The target is a YdhG-like domain-containing protein from Actinomycetota.

Target sequence: MTTDEWLRSHGAPHQDQARELAETVRAAAELQEAVKWGRLTFTAAADWHHWVCAIAVAKNGVSLVFHKGVLLADPAGLLVGDGRDVRRVPYPSASAQPDAVTALVREAVAHQRDMLPDG

Starting minibinder sequence: SELERRINRYVFDKIMAYVEIVAFENNDEELRREIEAARDKPAEEIIKIFVEVGREHGLPEDEIEDFEKDAKDIIRELRRQQ

This is the structural model for those sequences.
Amino acid sequence: MTTDEWLRSHGAPHQDQARELAETVRAAAELQEAVKWGRLTFTAAADWHHWVCAIAVAKNGVSLVFHKGVLLADPAGLLVGDGRDVRRVPYPSASAQPDAVTALVREAVAHQRDMLPDG
Amino acid sequence: SELERRINRYVFDKIMAYVEIVAFENNDEELRREIEAARDKPAEEIIKIFVEVGREHGLPEDEIEDFEKDAKDIIRELRRQQ
Repeated sequence: MTTDEWLRSHGAPHQDQARELAETVRAAAELQEAVKWGRLTFTAAADWHHWVCAIAVAKNGVSLVFHKGVLLADPAGLLVGDGRDVRRVPYPSASAQPDAVTALVREAVAHQRDMLPDG
Repeated sequence: SELERRINRYVFDKIMAYVEIVAFENNDEELRREIEAARDKPAEEIIKIFVEVGREHGLPEDEIEDFEKDAKDIIRELRRQQ
């Protein structure tokens, strides 16, 4: 499944929101993208064992997901989540502060191969 | 062995990342908790538990199968690299 096919599989407003968010992510770094596990996933350096982030479309909305979100510096306070490791930026927040989103994506690239802490 | 411990940890972290995402989306904390209980098991056992628990919790079959394949491929690659 291509990015365009994945986008078109979602109705309004989710399709347009995911498209906008993907453009913001692409602007942050040199990334490769593929649809994986029902989400538009991004990686750097073609390293698909250590993906960087993903765009999810779910009942609760469109978001940018950082599976190692706990490692990321977040001076703008965009990251939400109460899980141990995963953090996300909901689309409304991401749309309001695209420069802060690109900074988070760059942080995720910098931590791409870092291990999550024990415990 | 140290290699096997590293493989087990890597596979668990990959599966838990997906599970944490889906558990939040579906508001299903029991899914998260059930998979967390597999933390210290061998990698192949972690995958088997993920498939069984994921089906019980109604995760999309194509996503379960896709993740199972990726996890098995990771194990094979890590054992090859030495």

All structures and effects on binding described here are computed predictions, not laboratory measurements.

The first step makes the binder edits E63D and E77I in helix 4. E63 rests against target W37 and forms a salt bridge with target R39, while E77 only grazes target H49. Predicted affinity decreases, and the starting design remains the incumbent. D63 keeps the packing but loses the bridge, and I77 stays peripheral. The shorter acid probably cannot reach the arginine, although neither edit is tested alone.

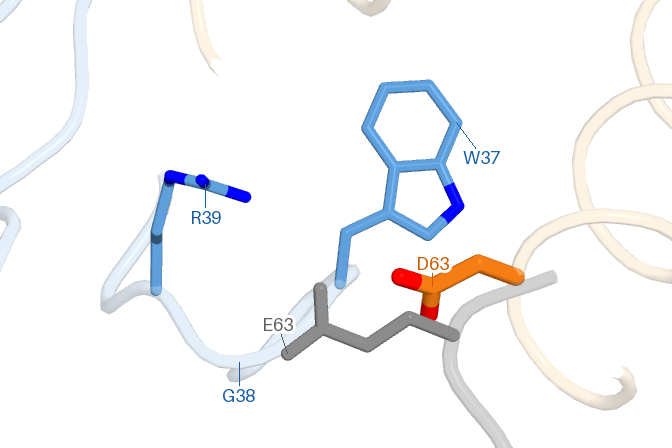
Binder edit E63D beside target W37, G38 and R39, with the old side chain gray, the new one orange and target residues blue. Throughout, dashed lines are the polar contacts of just the one model drawn; some don't hold up in repeat predictions, and the text doesn't count them.

The next step pairs D13N with Y18Q in helix 1, where D13 lies against target L116 and Y18 against target W37. Predicted affinity is about the same, so neither is kept. Both amides retain the packing, and N13 hydrogen-bonds to target R84 and Q18 to target R39. Losses elsewhere, including the salt bridge from binder E63, may offset these additions.

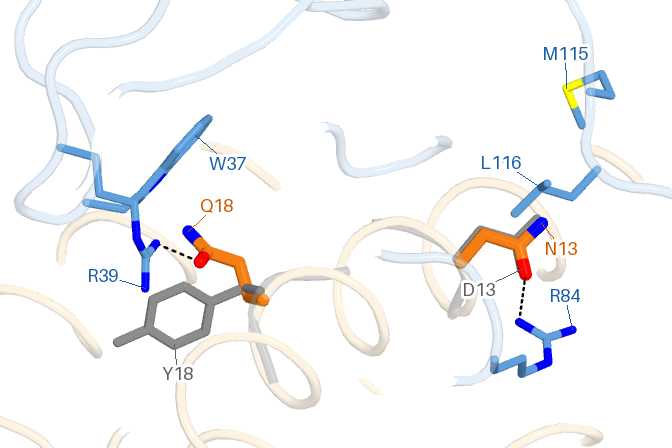
D13N and Y18Q among target W37, R39, R84 and L116.

R9I replaces an arginine that hydrogen-bonds to the backbone of target L116 and pairs with target D118. Predicted affinity hardly moves, and the incumbent stands. I9 merely brushes target M115, which suggests that the arginine's polar contacts near the end of the target chain are worth little.

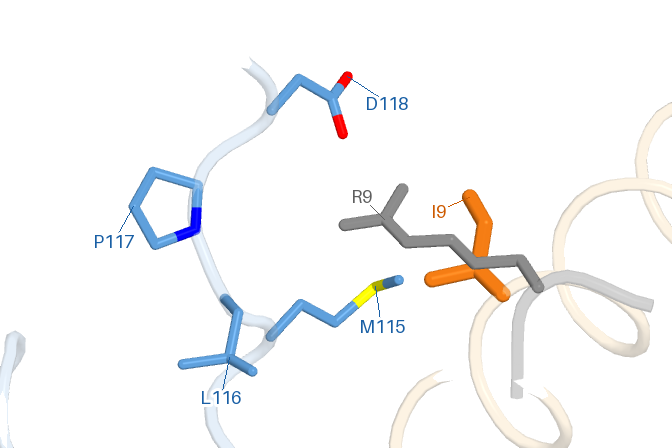
R9I next to target residues M115 to D118.

I21E and E77A alter an isoleucine nestled against target V65 and V86 and the glutamate near target H49. The result is a predicted loss. E21 lies against target R39 instead of the valines, while A77 touches H49. Placing a charge on a nonpolar patch is the likelier cause, since a carboxylate is costly to strip of water.

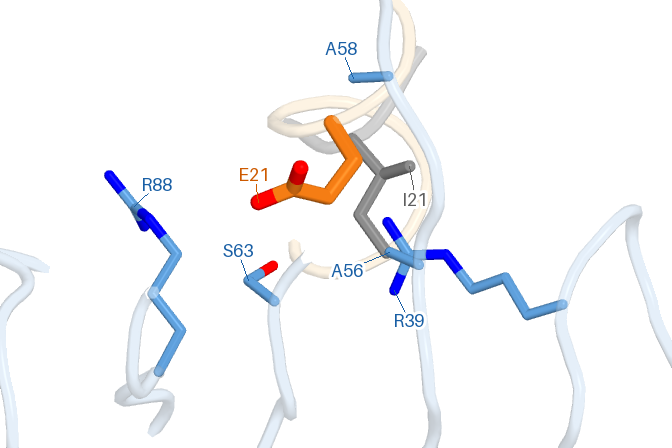
I21E near target R39, A56, A58 and R88, with the old binder laid onto the new pose.

R9W comes with A17N, changing the arginine that contacts target L116 and D118 and an alanine that skims target H67 and V86. Predicted affinity is essentially unchanged, and both are set aside. W9 settles on target M115 and N17 on H67, while binder Y10 loses its hydrogen bond to the backbone of target H49. The exchanges appear to balance.

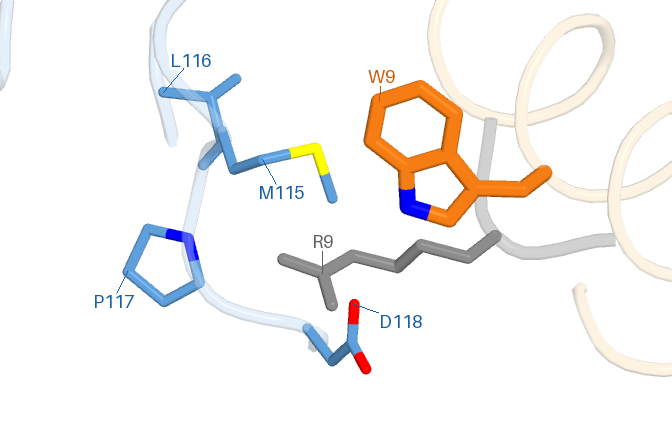
R9W alongside target M115, L116, P117 and D118.

D13F and I21W put aromatic rings where D13 meets target L116 and I21 meets target V65 and V86. Predicted affinity is lower. F13 makes only glancing contact, and W21 spreads over target R39, A56 and V65, while binder E63 loses its bridge to that arginine. The indole may be too bulky for this site.

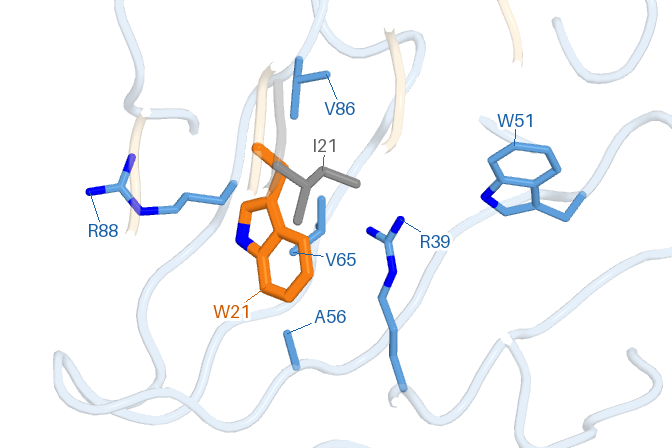
I21W amid target R39, A56, V65 and V86.

F24W and D66V change a ring resting on target R88 and an aspartate at the edge of target W37. Predicted affinity decreases. W24 extends to target A58 and N60 as well as R88, V66 remains marginal, and binder D70 loses its hydrogen bond to W37. That loss may matter, but the contacts offer no clear explanation.

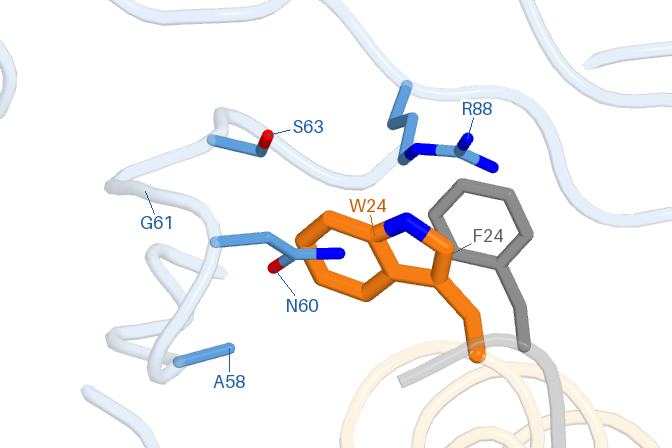
F24W with target A58, N60 and R88.

E25K reverses the charge of a glutamate that bridges to target R39 and lies against target A58. The predicted loss is large, and the binder can no longer be placed reliably on the target. A lysine facing the arginine would turn attraction into repulsion, so this single edit points to the salt bridge as an anchor.

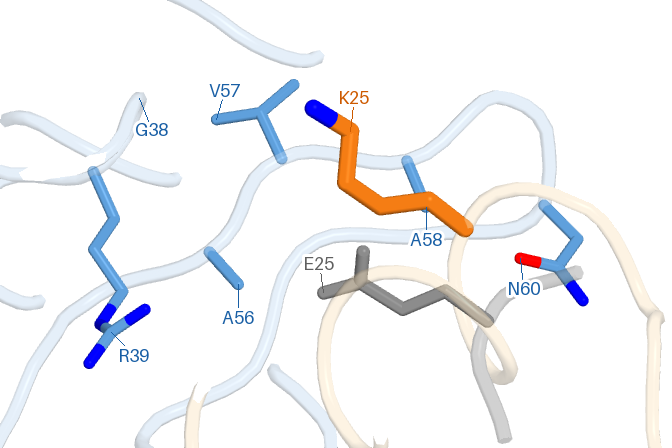
E25K in the vicinity of target R39, A56 and A58.

E20Y and E25Y replace that same partner of target R39 together with E20, which hydrogen-bonds to the backbone of target R84, D85 and V86. Predicted affinity is far lower, again without a dependable binding geometry. Removing the acid at position 25 could suffice, though E20Y may contribute. The starting design is still the incumbent.

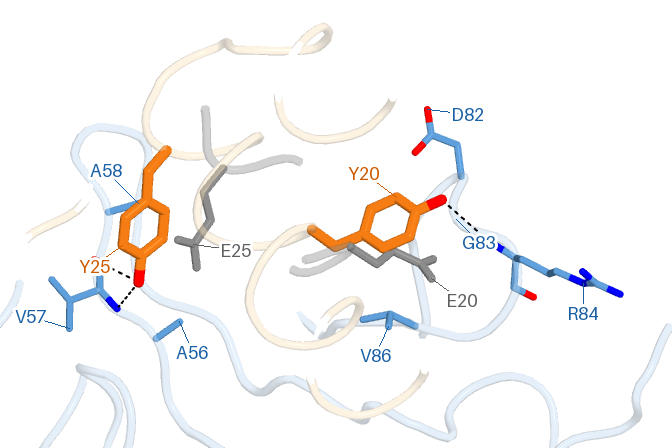
E20Y and E25Y near target A58, G83, R84 and V86.

The next step combines K14F, F24E and F67V. Beforehand, K14 hydrogen-bonds to the backbone of target H49, F24 lies on target R88, and F67 on target W37. Predicted affinity increases greatly, and this variant becomes the incumbent. F14 now packs against W37, the smaller V67 keeps its contact there, and E24 forms a salt bridge with R88. Binder E36 also pairs with target R84, and binder D66 bonds to the W37 backbone. A better fit around the tryptophan and a complementary charge for R88 are both plausible causes, but their shares cannot be separated.

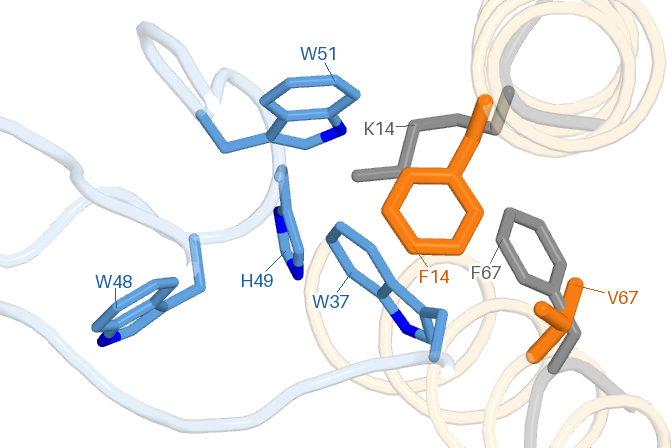
K14F and F67V around target W37, H49 and W51.

On this background, A17V, I21Q and I74Y are made together. A17 touches target H67, I21 sits on target W51 and V65, and I74 meets target H49. A large predicted loss follows. V17 adds contact with target V86, Y74 stays on H49, and Q21 leaves W51 and hydrogen-bonds to target R39. A long polar side chain may suit the nonpolar patch poorly, although crowding at position 17 or 74 is also possible.

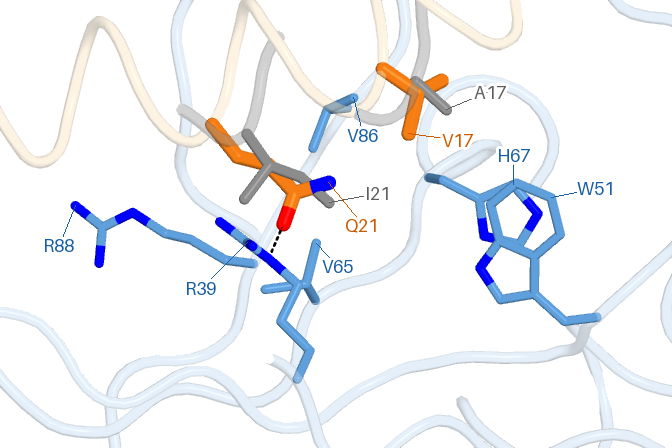
I21Q and A17V facing target R39, W51, V65, H67 and V86.

Y10E exchanges a tyrosine lying against target H50 and M115 for an acid. Predicted affinity is higher, and the edit joins the incumbent. E10 hydrogen-bonds to target H49 and H50 and rests against H49, which binder F14 now touches too. Histidines can donate hydrogen bonds to a carboxylate, which probably suits this loop better than a ring does.

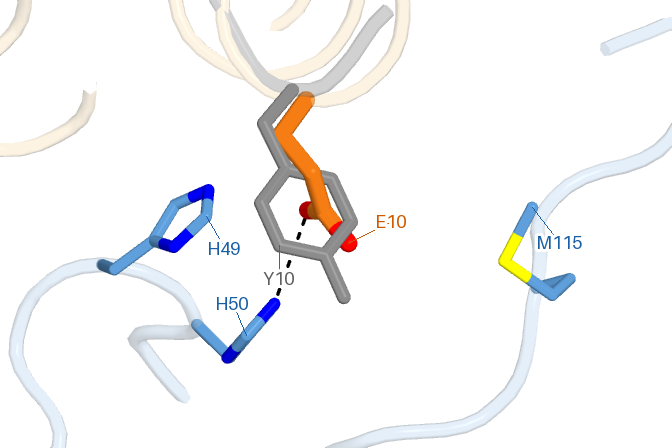
Y10E beside target H49, H50 and M115.

R6W removes a positive charge that sits close to target R113. Predicted affinity stays level, and the edit is not retained. W6 scarcely reaches target M115, so any repulsion between the arginines was probably weak at this edge of the interface.

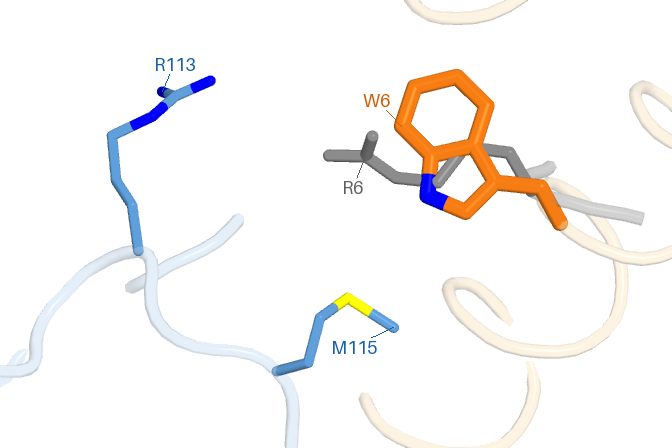
R6W with target R113 and M115.

D13M and E20D alter acids that both lie near target D85. D13 touches target L116, and E20 bonds to the target backbone from R84 to V86. The pair yields a predicted gain and is carried forward. M13 packs against L116, while D20 keeps contact with target G83 and a hydrogen bond to the R84 backbone. Binder F12 also meets R84, though E10 loses its bond to target H50. Relief of repulsion from D85 and a nonpolar partner for the leucine may outweigh the lost hydrogen bonds, but neither edit can be credited alone.

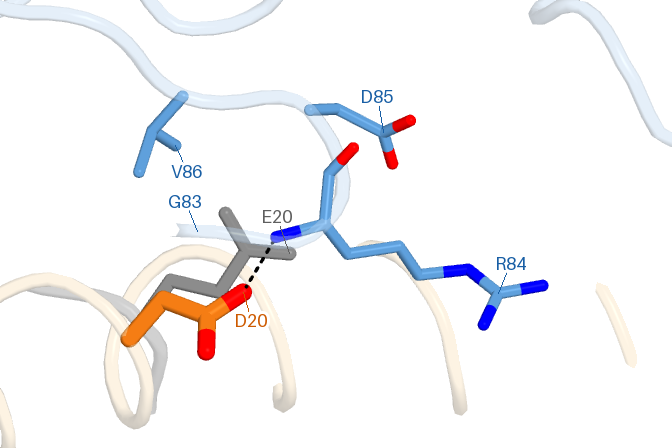
E20D against the target loop from G83 to V86.

E10H replaces the glutamate that hydrogen-bonds to and leans on target H49. Predicted affinity decreases, so E10 stays. H10 gives up those contacts and only grazes target H50, supporting the view that this site prefers an acid able to reach the histidines.

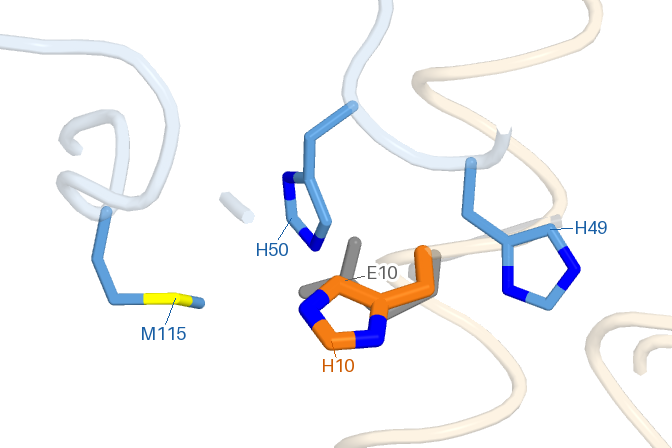
E10H near target H49, H50 and M115.

E10D and F14V shorten both the glutamate bonded to target H49 and the residue that spans target W37 and H49. Predicted affinity is much lower. D10 has no persistent contact with the target, and V14 loses W37 and hardly reaches H49. Each edit preserves its broad chemical class, so lost reach and surface are the likely explanation.

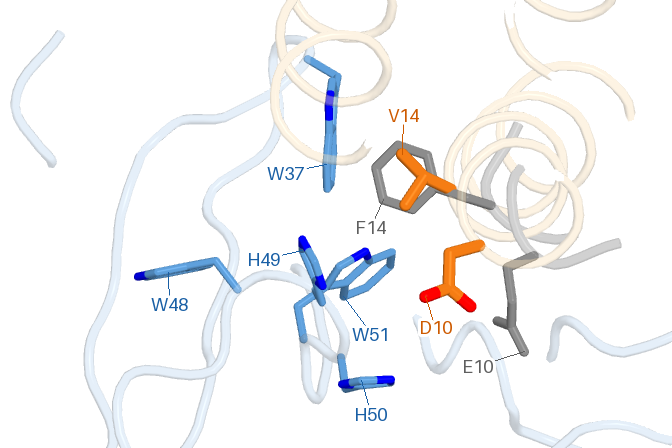
F14V and E10D with target W37, H49, H50 and W51.

I21T and D66E change the isoleucine on target W51 and V65 and the aspartate bonded to the backbone of target W37. There is no appreciable change in predicted affinity, and the incumbent is retained. T21 contacts target R39 and V65, while E66 keeps the backbone bond and adds a salt bridge to target K36. Threonine, compact and branched like isoleucine, may be tolerated, or the new bridge may mask a cost.

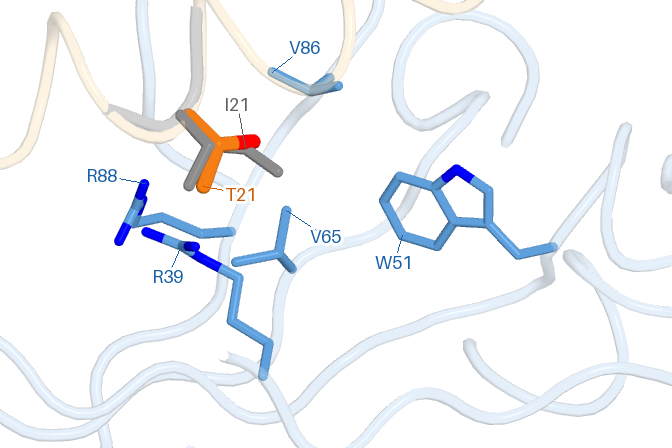
I21T among target R39, W51, V65 and R88.

R9W, M13D and E24K are applied together. R9 is now only loosely engaged, M13 lies on target L116, and E24 pairs with target R88. The outcome is a predicted loss. W9 meets target M115 and G119, and D13 bridges to target R84 as binder E36 loses its own bridge there. K24 makes little contact with R88. The charge reversal at position 24 is a likely cause, possibly along with the return of an acid to position 13.

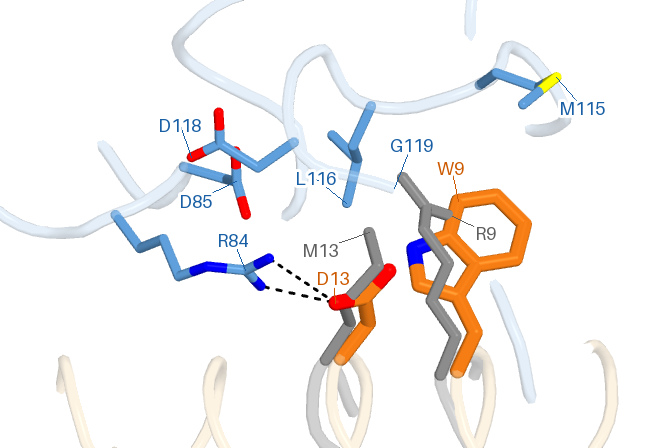
R9W and M13D near target R84, M115, L116 and G119.

M13F and D66E modify the methionine on target L116 and the aspartate on target W37. Predicted affinity is comparable to the incumbent's, and neither is adopted. F13 touches target R84 as well as L116, and E66 again pairs with target K36, but binder E36 loses its bridge to R84. These changes may simply cancel.

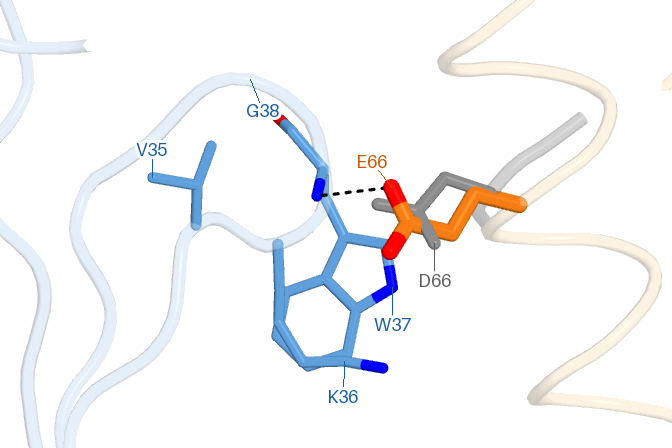
D66E beside target K36, W37 and G38.

The best design overall carries Y10E, D13M, K14F, E20D, F24E and F67V. Its predicted affinity is far higher than that of the start, and its interface is modelled with confidence.

Its sequence is: SELERRINREVFMFIMAYVDIVAEENNDEELRREIEAARDKPAEEIIKIFVEVGREHGLPEDEIEDVEKDAKDIIRELRRQQ

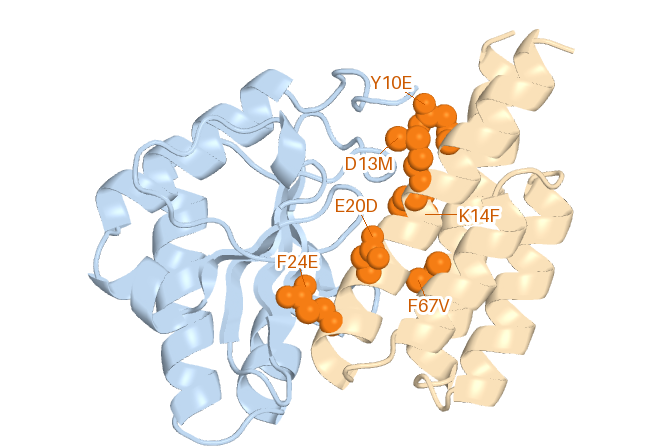
The whole final complex, with the target pale blue, the binder pale orange and side chains that differ from the start as orange spheres.

The predictions favor a binder that combines nonpolar packing with well-placed acids. Target W37 is surrounded by binder F14 and Y18 from helix 1 and V67 from helix 4, with hydrogen bonds from D66 and D70. An aromatic ring at position 14 also reaches target H49. Position 21 appears to suit a compact, branched side chain against target W51 and V65, and position 13 accepts methionine or phenylalanine against target L116. Among the acids, single edits support binder E25 opposite target R39 and binder E10 opposite target H49. Combined edits suggest E24 for target R88, E63 for target R39 and the shorter D20 beside the target loop bearing D85.

The predictions disfavor removing the acid at position 25, placing lysine opposite target R39 or R88, and shortening the side chains at positions 10, 14 and 63. Variants with glutamate, glutamine or tryptophan at position 21 also fare poorly, though always alongside other edits. Binder positions 6 and 9 tolerate the substitutions tried, and an added contact does not by itself bring higher predicted affinity.